A nanobody against polynucleotide kinase

The binder covered a patch of polynucleotide kinase where the edge of a β-sheet ran beside helices, presenting open backbone, nonpolar side chains and scattered charges. The effects on binding described here were predicted from computed structures, and experiments might show otherwise.

Target sequence: MSKWGGRRAARLRAATLEAYGTTCHLCGRPGADSADHLIPRALGGPDTLDNLRPAHLACNQRRGTGATGHQVTVVCGPPAAGKTTFIHEHAKPGDVVIDFDALAVALQLPGASTHDHPDGVPHVAAAARTAAIAAATGPRGRARVWLVDTQPTPKRLGSYRARGWRVVTIDPGRDVVMARMGERPPRALEAVARWYDGVEQVATPSSDPSRDW

Starting nanobody: QVQLVESGGGLVQAGGSLRLSCAVSGRIFDGSAIGWFRQAPGKEREFVATILWDDDLPLYADSVKGRFTISRDTAKNMVFLQMNSLKIEDTALYYCAVLNSPEYTLTGPSSAYDYWGQGTQVTVSS

Modelled complex:
């Protein structure tokens, strides 16, 4: 088997990027700078354009090394999707979980409502969330981070992706979400509708956590 | 261009266990979700479990949580469903499905999934 490298590999990389563009076939983001084999060379995959796709070098190397996962995971999804349960099932001791409602509860006396906060609390909880994100993801941050963001704006979503954070959406379906709503306040029903129907978000009382981000 | 082949179905007594396999061929984005659905006679297709291809991050239907475990082996292009504590109501034709997308979405509605296998029968007897 001929070596993969040097002038030949550089030529095929350039041809791959010219033919397929710079969208990474592994992560779907722009800026791919290498060519990745669809069928690996170790399994007999040819060094041909039809078996090559654009990829980030880092994405290609991570896949080949069995990378352990992302340092920051943003968990999105409608109210009652089970985002908190999902995080608790996958987080490990030492992971940092950043959730607006959990922070809001922590800032109040015991027994506070998880989803309906007094008027002065959301502003403080939002400031705490911003500081927590900065600390957890800054130069001293070493823990894995789980960040809850029910419905990020397009700008906020773009910021997460530009930072290389993994954005995961949990959507069990409208029927399942509605069945779980039970005694939730009427604003939770409005938030579900906004999530599925895409209606314009307007300024609302502090019970709408997607607006505070 | 994704193909899915399920295997491992069969007859099992209530309380027993069974492991389903799904062989995936074709190009899969890292952010794709691969899931299991089931359809009992006379019923609509029902979500069972789904998992991100890139990460070991599953989502389960409430009816199977704690009893079923979805897992994947990206080196072998395989997804598995370990079914424990089987009940008669788990009897169904089980399908593997892929949402082939870079968006990292774990979703239950079957309409979100692009590619489907032929199914493997699971029958739970008393």

Both chains are numbered sequentially, without an antibody numbering scheme. Every change was made in the nanobody, and each variant was built on the best design so far and compared with it.

With D to S at position 55 engineered into CDR2, the target was predicted to find the binder an essentially unchanged partner. Aspartate had formed a salt bridge with the target's R166, which serine only grazed. The bridge seemed dispensable, but the change was not kept.

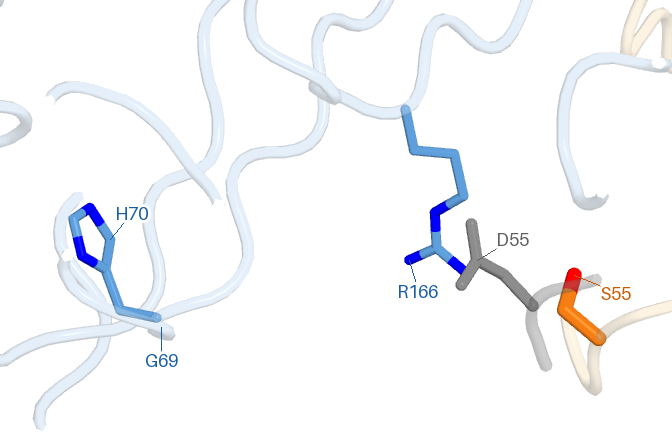
D to S at position 55 near the target's H70 and R166, with the old side chain gray, the new one orange and target residues blue. Dashes in these pictures mark polar contacts in a single prediction; the text counts only contacts that most of the models share.

For the variant with L to D at position 52 in CDR2 and T to N at position 107 in CDR3, predicted binding weakened greatly. Leucine had rested on the target's V168, and threonine had hydrogen-bonded to the backbone of its D171. The variant could not be placed reliably, though a charge beside nonpolar V168 was a plausible liability.

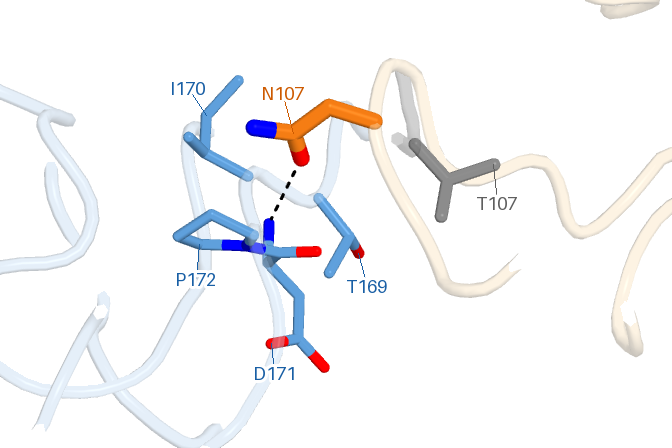
T to N at position 107, with the target's T169 to P172.

Due to L to F at position 106 in CDR3, the modelled interaction was severely undermined. Like leucine, phenylalanine lay against the target's F86 and I170 and made backbone hydrogen bonds with its T169 and D171. It also reached the target's V168, but the binder shifted, and its L52 and L59 lost their packing. The ring was probably too bulky.

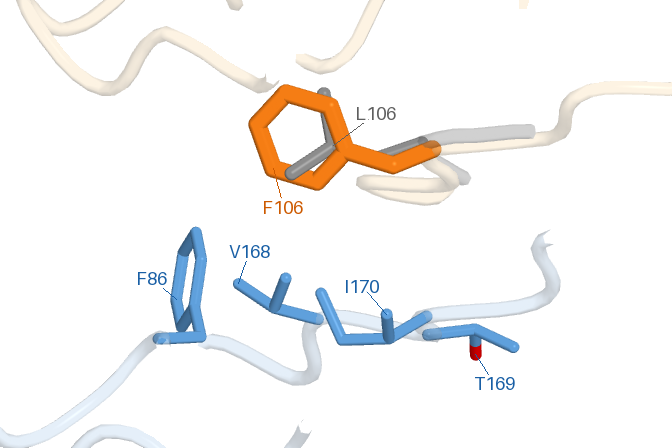
L to F at position 106, with the target's F86, V168 and I170.

Given D to T at position 55, the binder was predicted to hold the target about as before. Threonine leaned on the target's R166 without a salt bridge, again suggesting that the charge was optional. The starting design stayed.

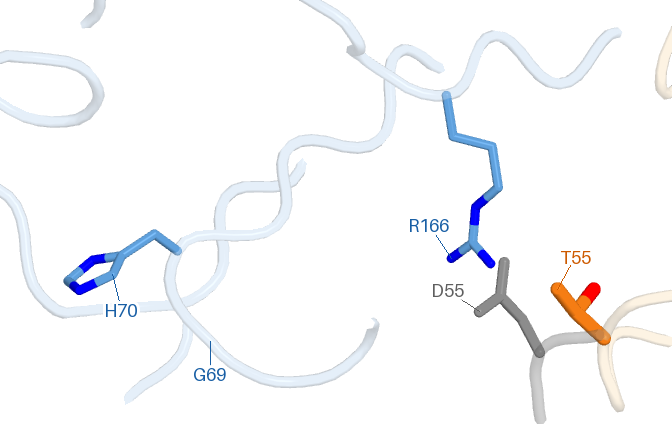
D to T at position 55, with the target's H70 and R166.

For the variant combining L to V at positions 52 and 57 with Y to F at position 104, computed binding fell sharply. The CDR2 leucines had covered the target's V168, F86 and H90, and the CDR3 tyrosine had lain along its R166. Shorter valines may have fallen short of that surface, but no dependable arrangement emerged to show it.

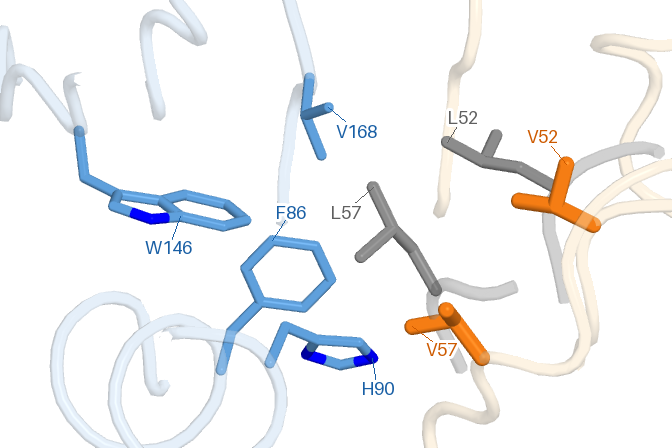
L to V at positions 52 and 57, with the target's F86, H90, W146 and V168.

With R to Y at position 27 in CDR1 and L to F at position 57, the predicted interaction was undermined. Tyrosine removed a like-charge approach to the target's R53 but found no lasting partner. Phenylalanine added the target's W146 to leucine's contacts. Both looked favorable, so the contacts did not explain the loss.

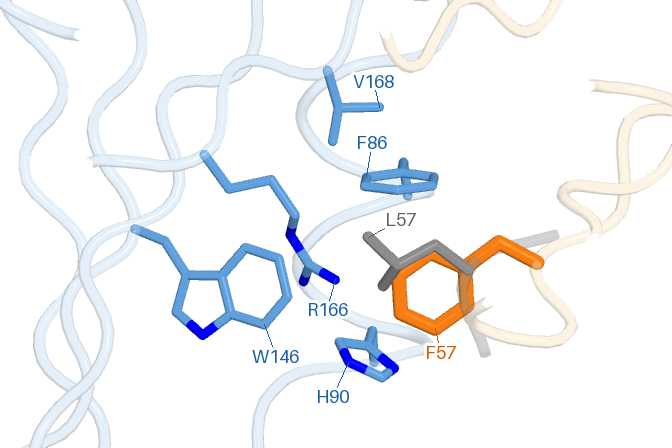
L to F at position 57, with the target's F86, H90 and W146.

Once F to S at position 29, L to Q at position 52 and L to R at position 106 were introduced, the target was expected to find the binder a far looser partner. Its placement became uncertain. The CDR1 phenylalanine had only brushed the target's H25, but both leucines had sat on nonpolar surface, where polar replacements were probably costly.

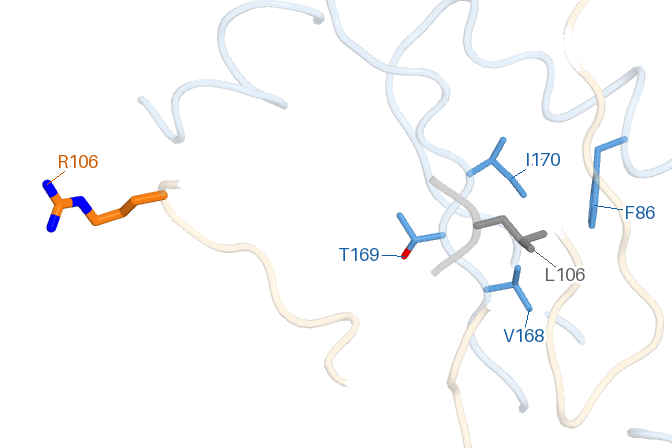
L to R at position 106, overlaid on the earlier pose, with the target's F86, V168 and I170.

For the variant with R to K at position 27, D to G at position 54 and L to V at position 106, predicted binding shrank drastically. The first two replacements made no stable contact. In a shifted pose, valine kept the backbone bonds and the target's I170 but lost its F86. It may have been too short, though it was not tested alone.

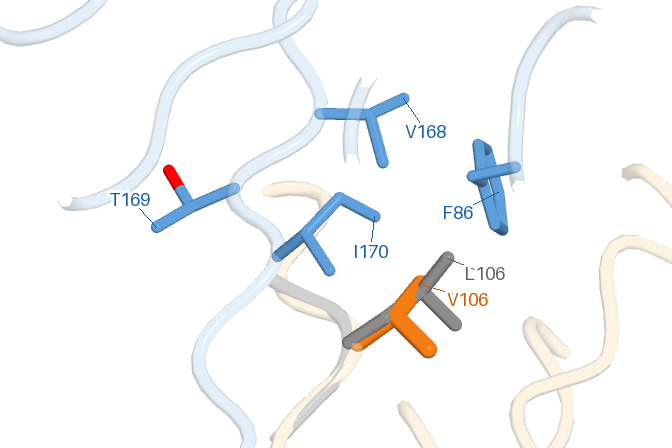
L to V at position 106, with the target's F86 and I170.

Due to P to R at position 109 in CDR3, the modelled interaction was reinforced. Proline had rested on the target's G173, whereas arginine formed a salt bridge with its D171. The binder shifted, and its T107 gained a hydrogen bond to the same aspartate. Engaging that acid probably accounted for the gain, and this became the best design so far.

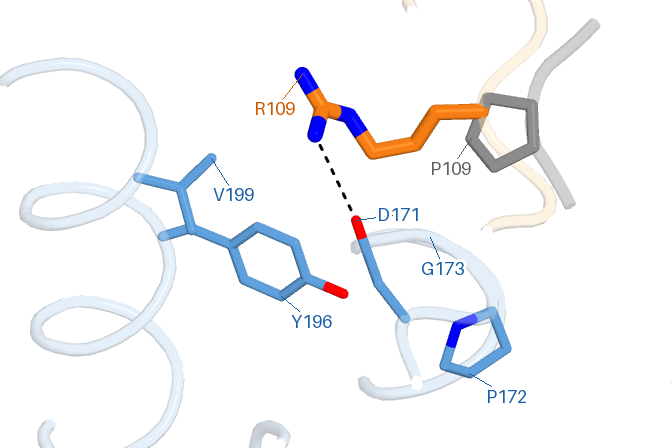
P to R at position 109, with the target's D171, P172 and G173.

With D to N at position 30, T to L at position 105 and G to A at position 108, the target was predicted to find the binder a tighter partner. In CDR1, asparagine added a hydrogen bond to the backbone of the target's C59. In CDR3, leucine packed against the target's T169, which threonine by then only skimmed, while alanine kept the backbone bond to its D171 and set a methyl group against its P172. All three were carried forward, their separate contributions unknown.

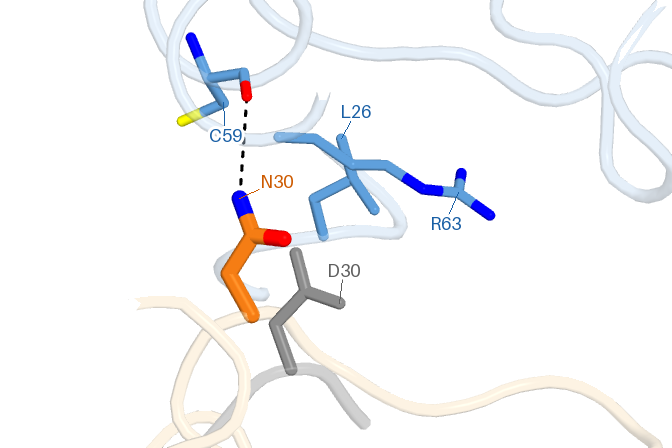
D to N at position 30, with the target's L26, C59 and R63.

For the variant with D to R at position 55 and D to W at position 114, computed binding dropped steeply. Arginine put a positive charge beside the target's R166, while tryptophan in CDR3 found no regular partner. The binder moved, and CDR1 lost contacts with the target's H25 and L26. Repulsion was a likely cause, though not an isolated one.

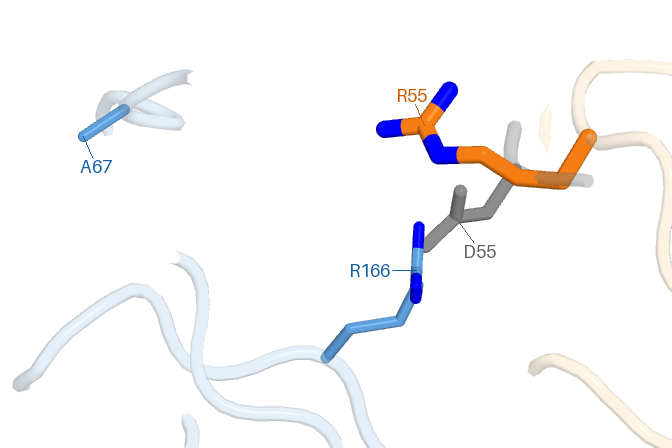
D to R at position 55, with the target's A67 and R166.

After F to Y at position 29, the predicted interaction was largely undisturbed. Tyrosine extended the ring's contact with the target's H25, L26 and C27 to G28, while the binder's D55 left the target's A67. The hydroxyl offered no evident advantage and was not kept.

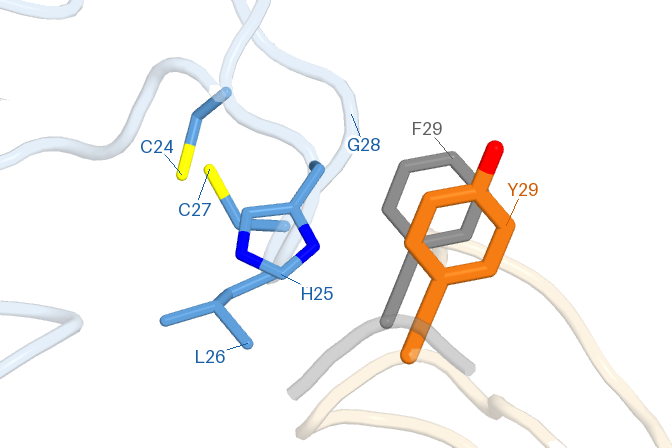
F to Y at position 29, with the target's C24 to G28.

Given G to D at position 31 and Y to R at position 104, the target was expected to find the binder much the same partner. Aspartate merely grazed the target's R211, and CDR1 shed contacts as the pose moved. Arginine preserved tyrosine's backbone bond to the target's T169 and its packing on R166 and V168, adding V167. Its long chain apparently stood in for the ring. Neither change was retained.

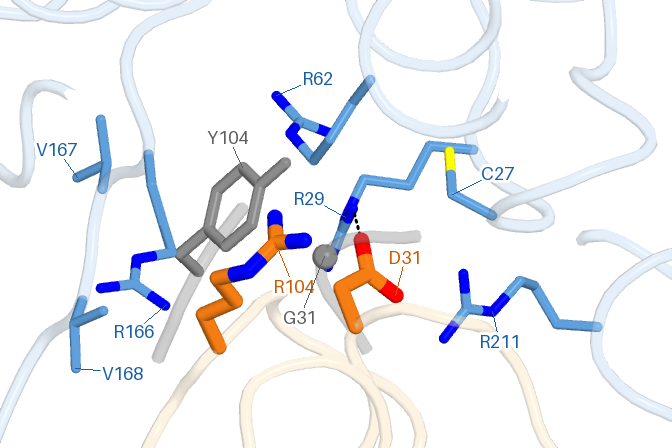
Y to R at position 104 and G to D at position 31, with the target's R166, V167, V168 and R211.

For the variant with G to T at position 31 and P to A at position 58, predicted binding grew stronger. Threonine made no persistent contact. In CDR2, proline had packed against the target's H90, whereas alanine hydrogen-bonded to it through the backbone, perhaps using the amide hydrogen that proline lacks. The binder shifted, giving up several CDR1 contacts. Neither change could be credited alone, and the pair entered the best design so far.

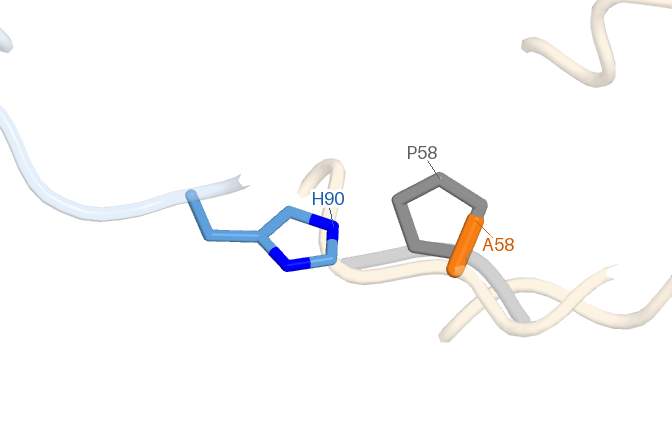
P to A at position 58 beside the target's H90, with the old binder overlaid on the new pose.

With N to Y at position 30, D to G at position 54 and Y to R at position 104, the modelled interaction held about level. Asparagine had by then lost its contacts, and tyrosine reached the target's H25, L26 and R63 in a shifted pose. Glycine stayed clear of the target, and arginine reproduced the old contacts at 104. Renewed CDR1 contact brought no net benefit, and the variant was set aside.

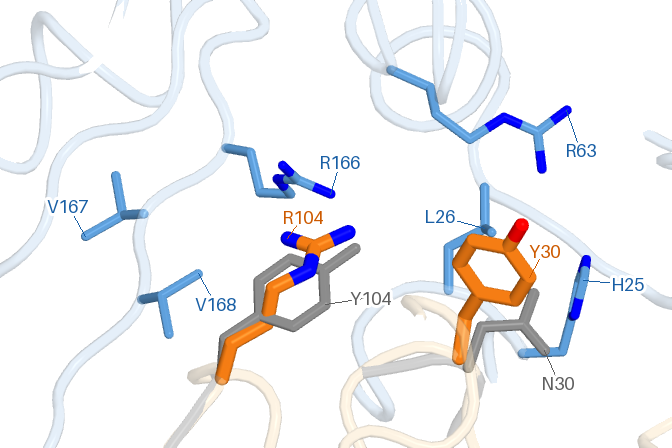
Y to R at position 104 and N to Y at position 30, with the old binder overlaid on the new pose and the target's H25, L26, R63 and R166 to V168.

When L to K at position 52, D to N at position 55 and P to G at position 102 were combined, the target was predicted to find the binder a looser partner. Lysine lost leucine's faint contact with the target's V168, asparagine gave up the bridge to its R166, and glycine just brushed its C27. Since neutral residues had been tolerated at 55, the new charge or a more flexible CDR3 seemed likelier causes.

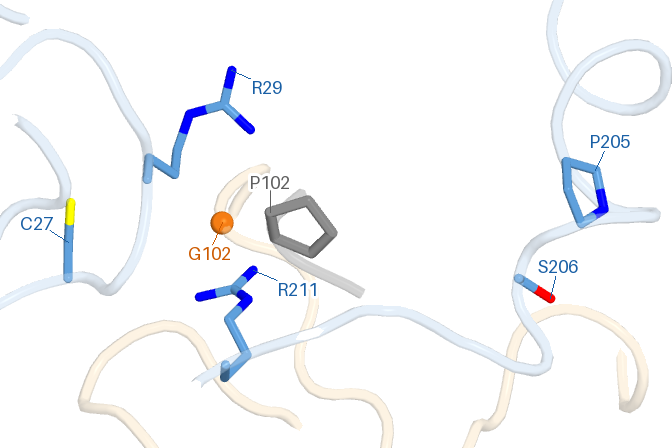
P to G at position 102, with the target's C27, R29 and R211.

For the variant with L to F at position 57 alone, computed binding weakened. Phenylalanine retained leucine's contacts with the target's F86, H90 and W146 and added R166, while the binder moved. As with the earlier phenylalanine here, wider contact did not help, perhaps because the rigid ring fitted less comfortably.

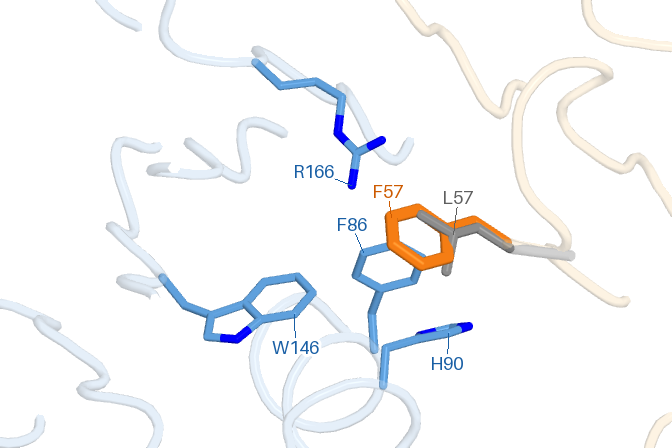
L to F at position 57, with the old binder overlaid on the new pose and the target's F86, H90, W146 and R166.

The best design overall carried N30, T31, A58, L105, A108 and R109. It was predicted to bind far better than the starting nanobody, through a confidently modelled interface.

Final nanobody: QVQLVESGGGLVQAGGSLRLSCAVSGRIFNTSAIGWFRQAPGKEREFVATILWDDDLALYADSVKGRFTISRDTAKNMVFLQMNSLKIEDTALYYCAVLNSPEYLLTARSSAYDYWGQGTQVTVSS

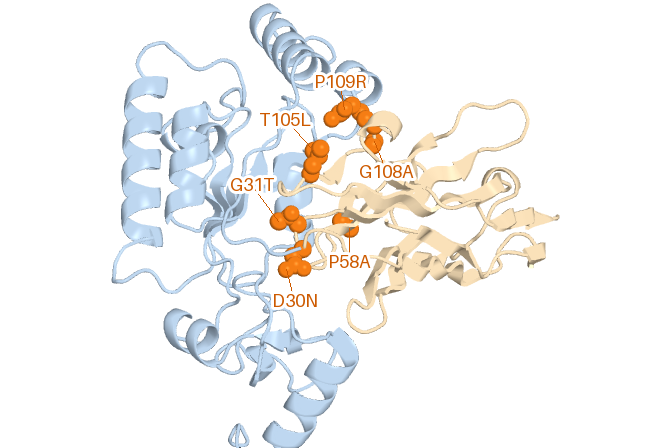
The final complex, with the target pale blue, the binder pale orange and the changed side chains as orange spheres.

The predictions favored a CDR3 whose backbone, at positions 104, 106 and 108, paired with the target's T169 and D171. They favored leucine at 106 against the target's F86 and I170, leucine at 57 against its F86, H90 and W146, and arginine at 109 opposite its D171, supported by the binder's T107. Leucine at 105 and alanines at 58 and 108 belonged to improved variants, though only in combination. Salt bridges from the binder's D62, K65 and E103 to the target's R180, E89 and R161 persisted but were never tested.

Position 55 accepted small acidic or neutral polar residues, position 104 appeared to accept tyrosine or arginine, and extra CDR1 contact was no sure gain. The predictions argued against phenylalanine at 57 or 106 and, less directly, against shorter side chains at either, a polar residue at 106, replacing leucine at 52, or a positive charge at 55.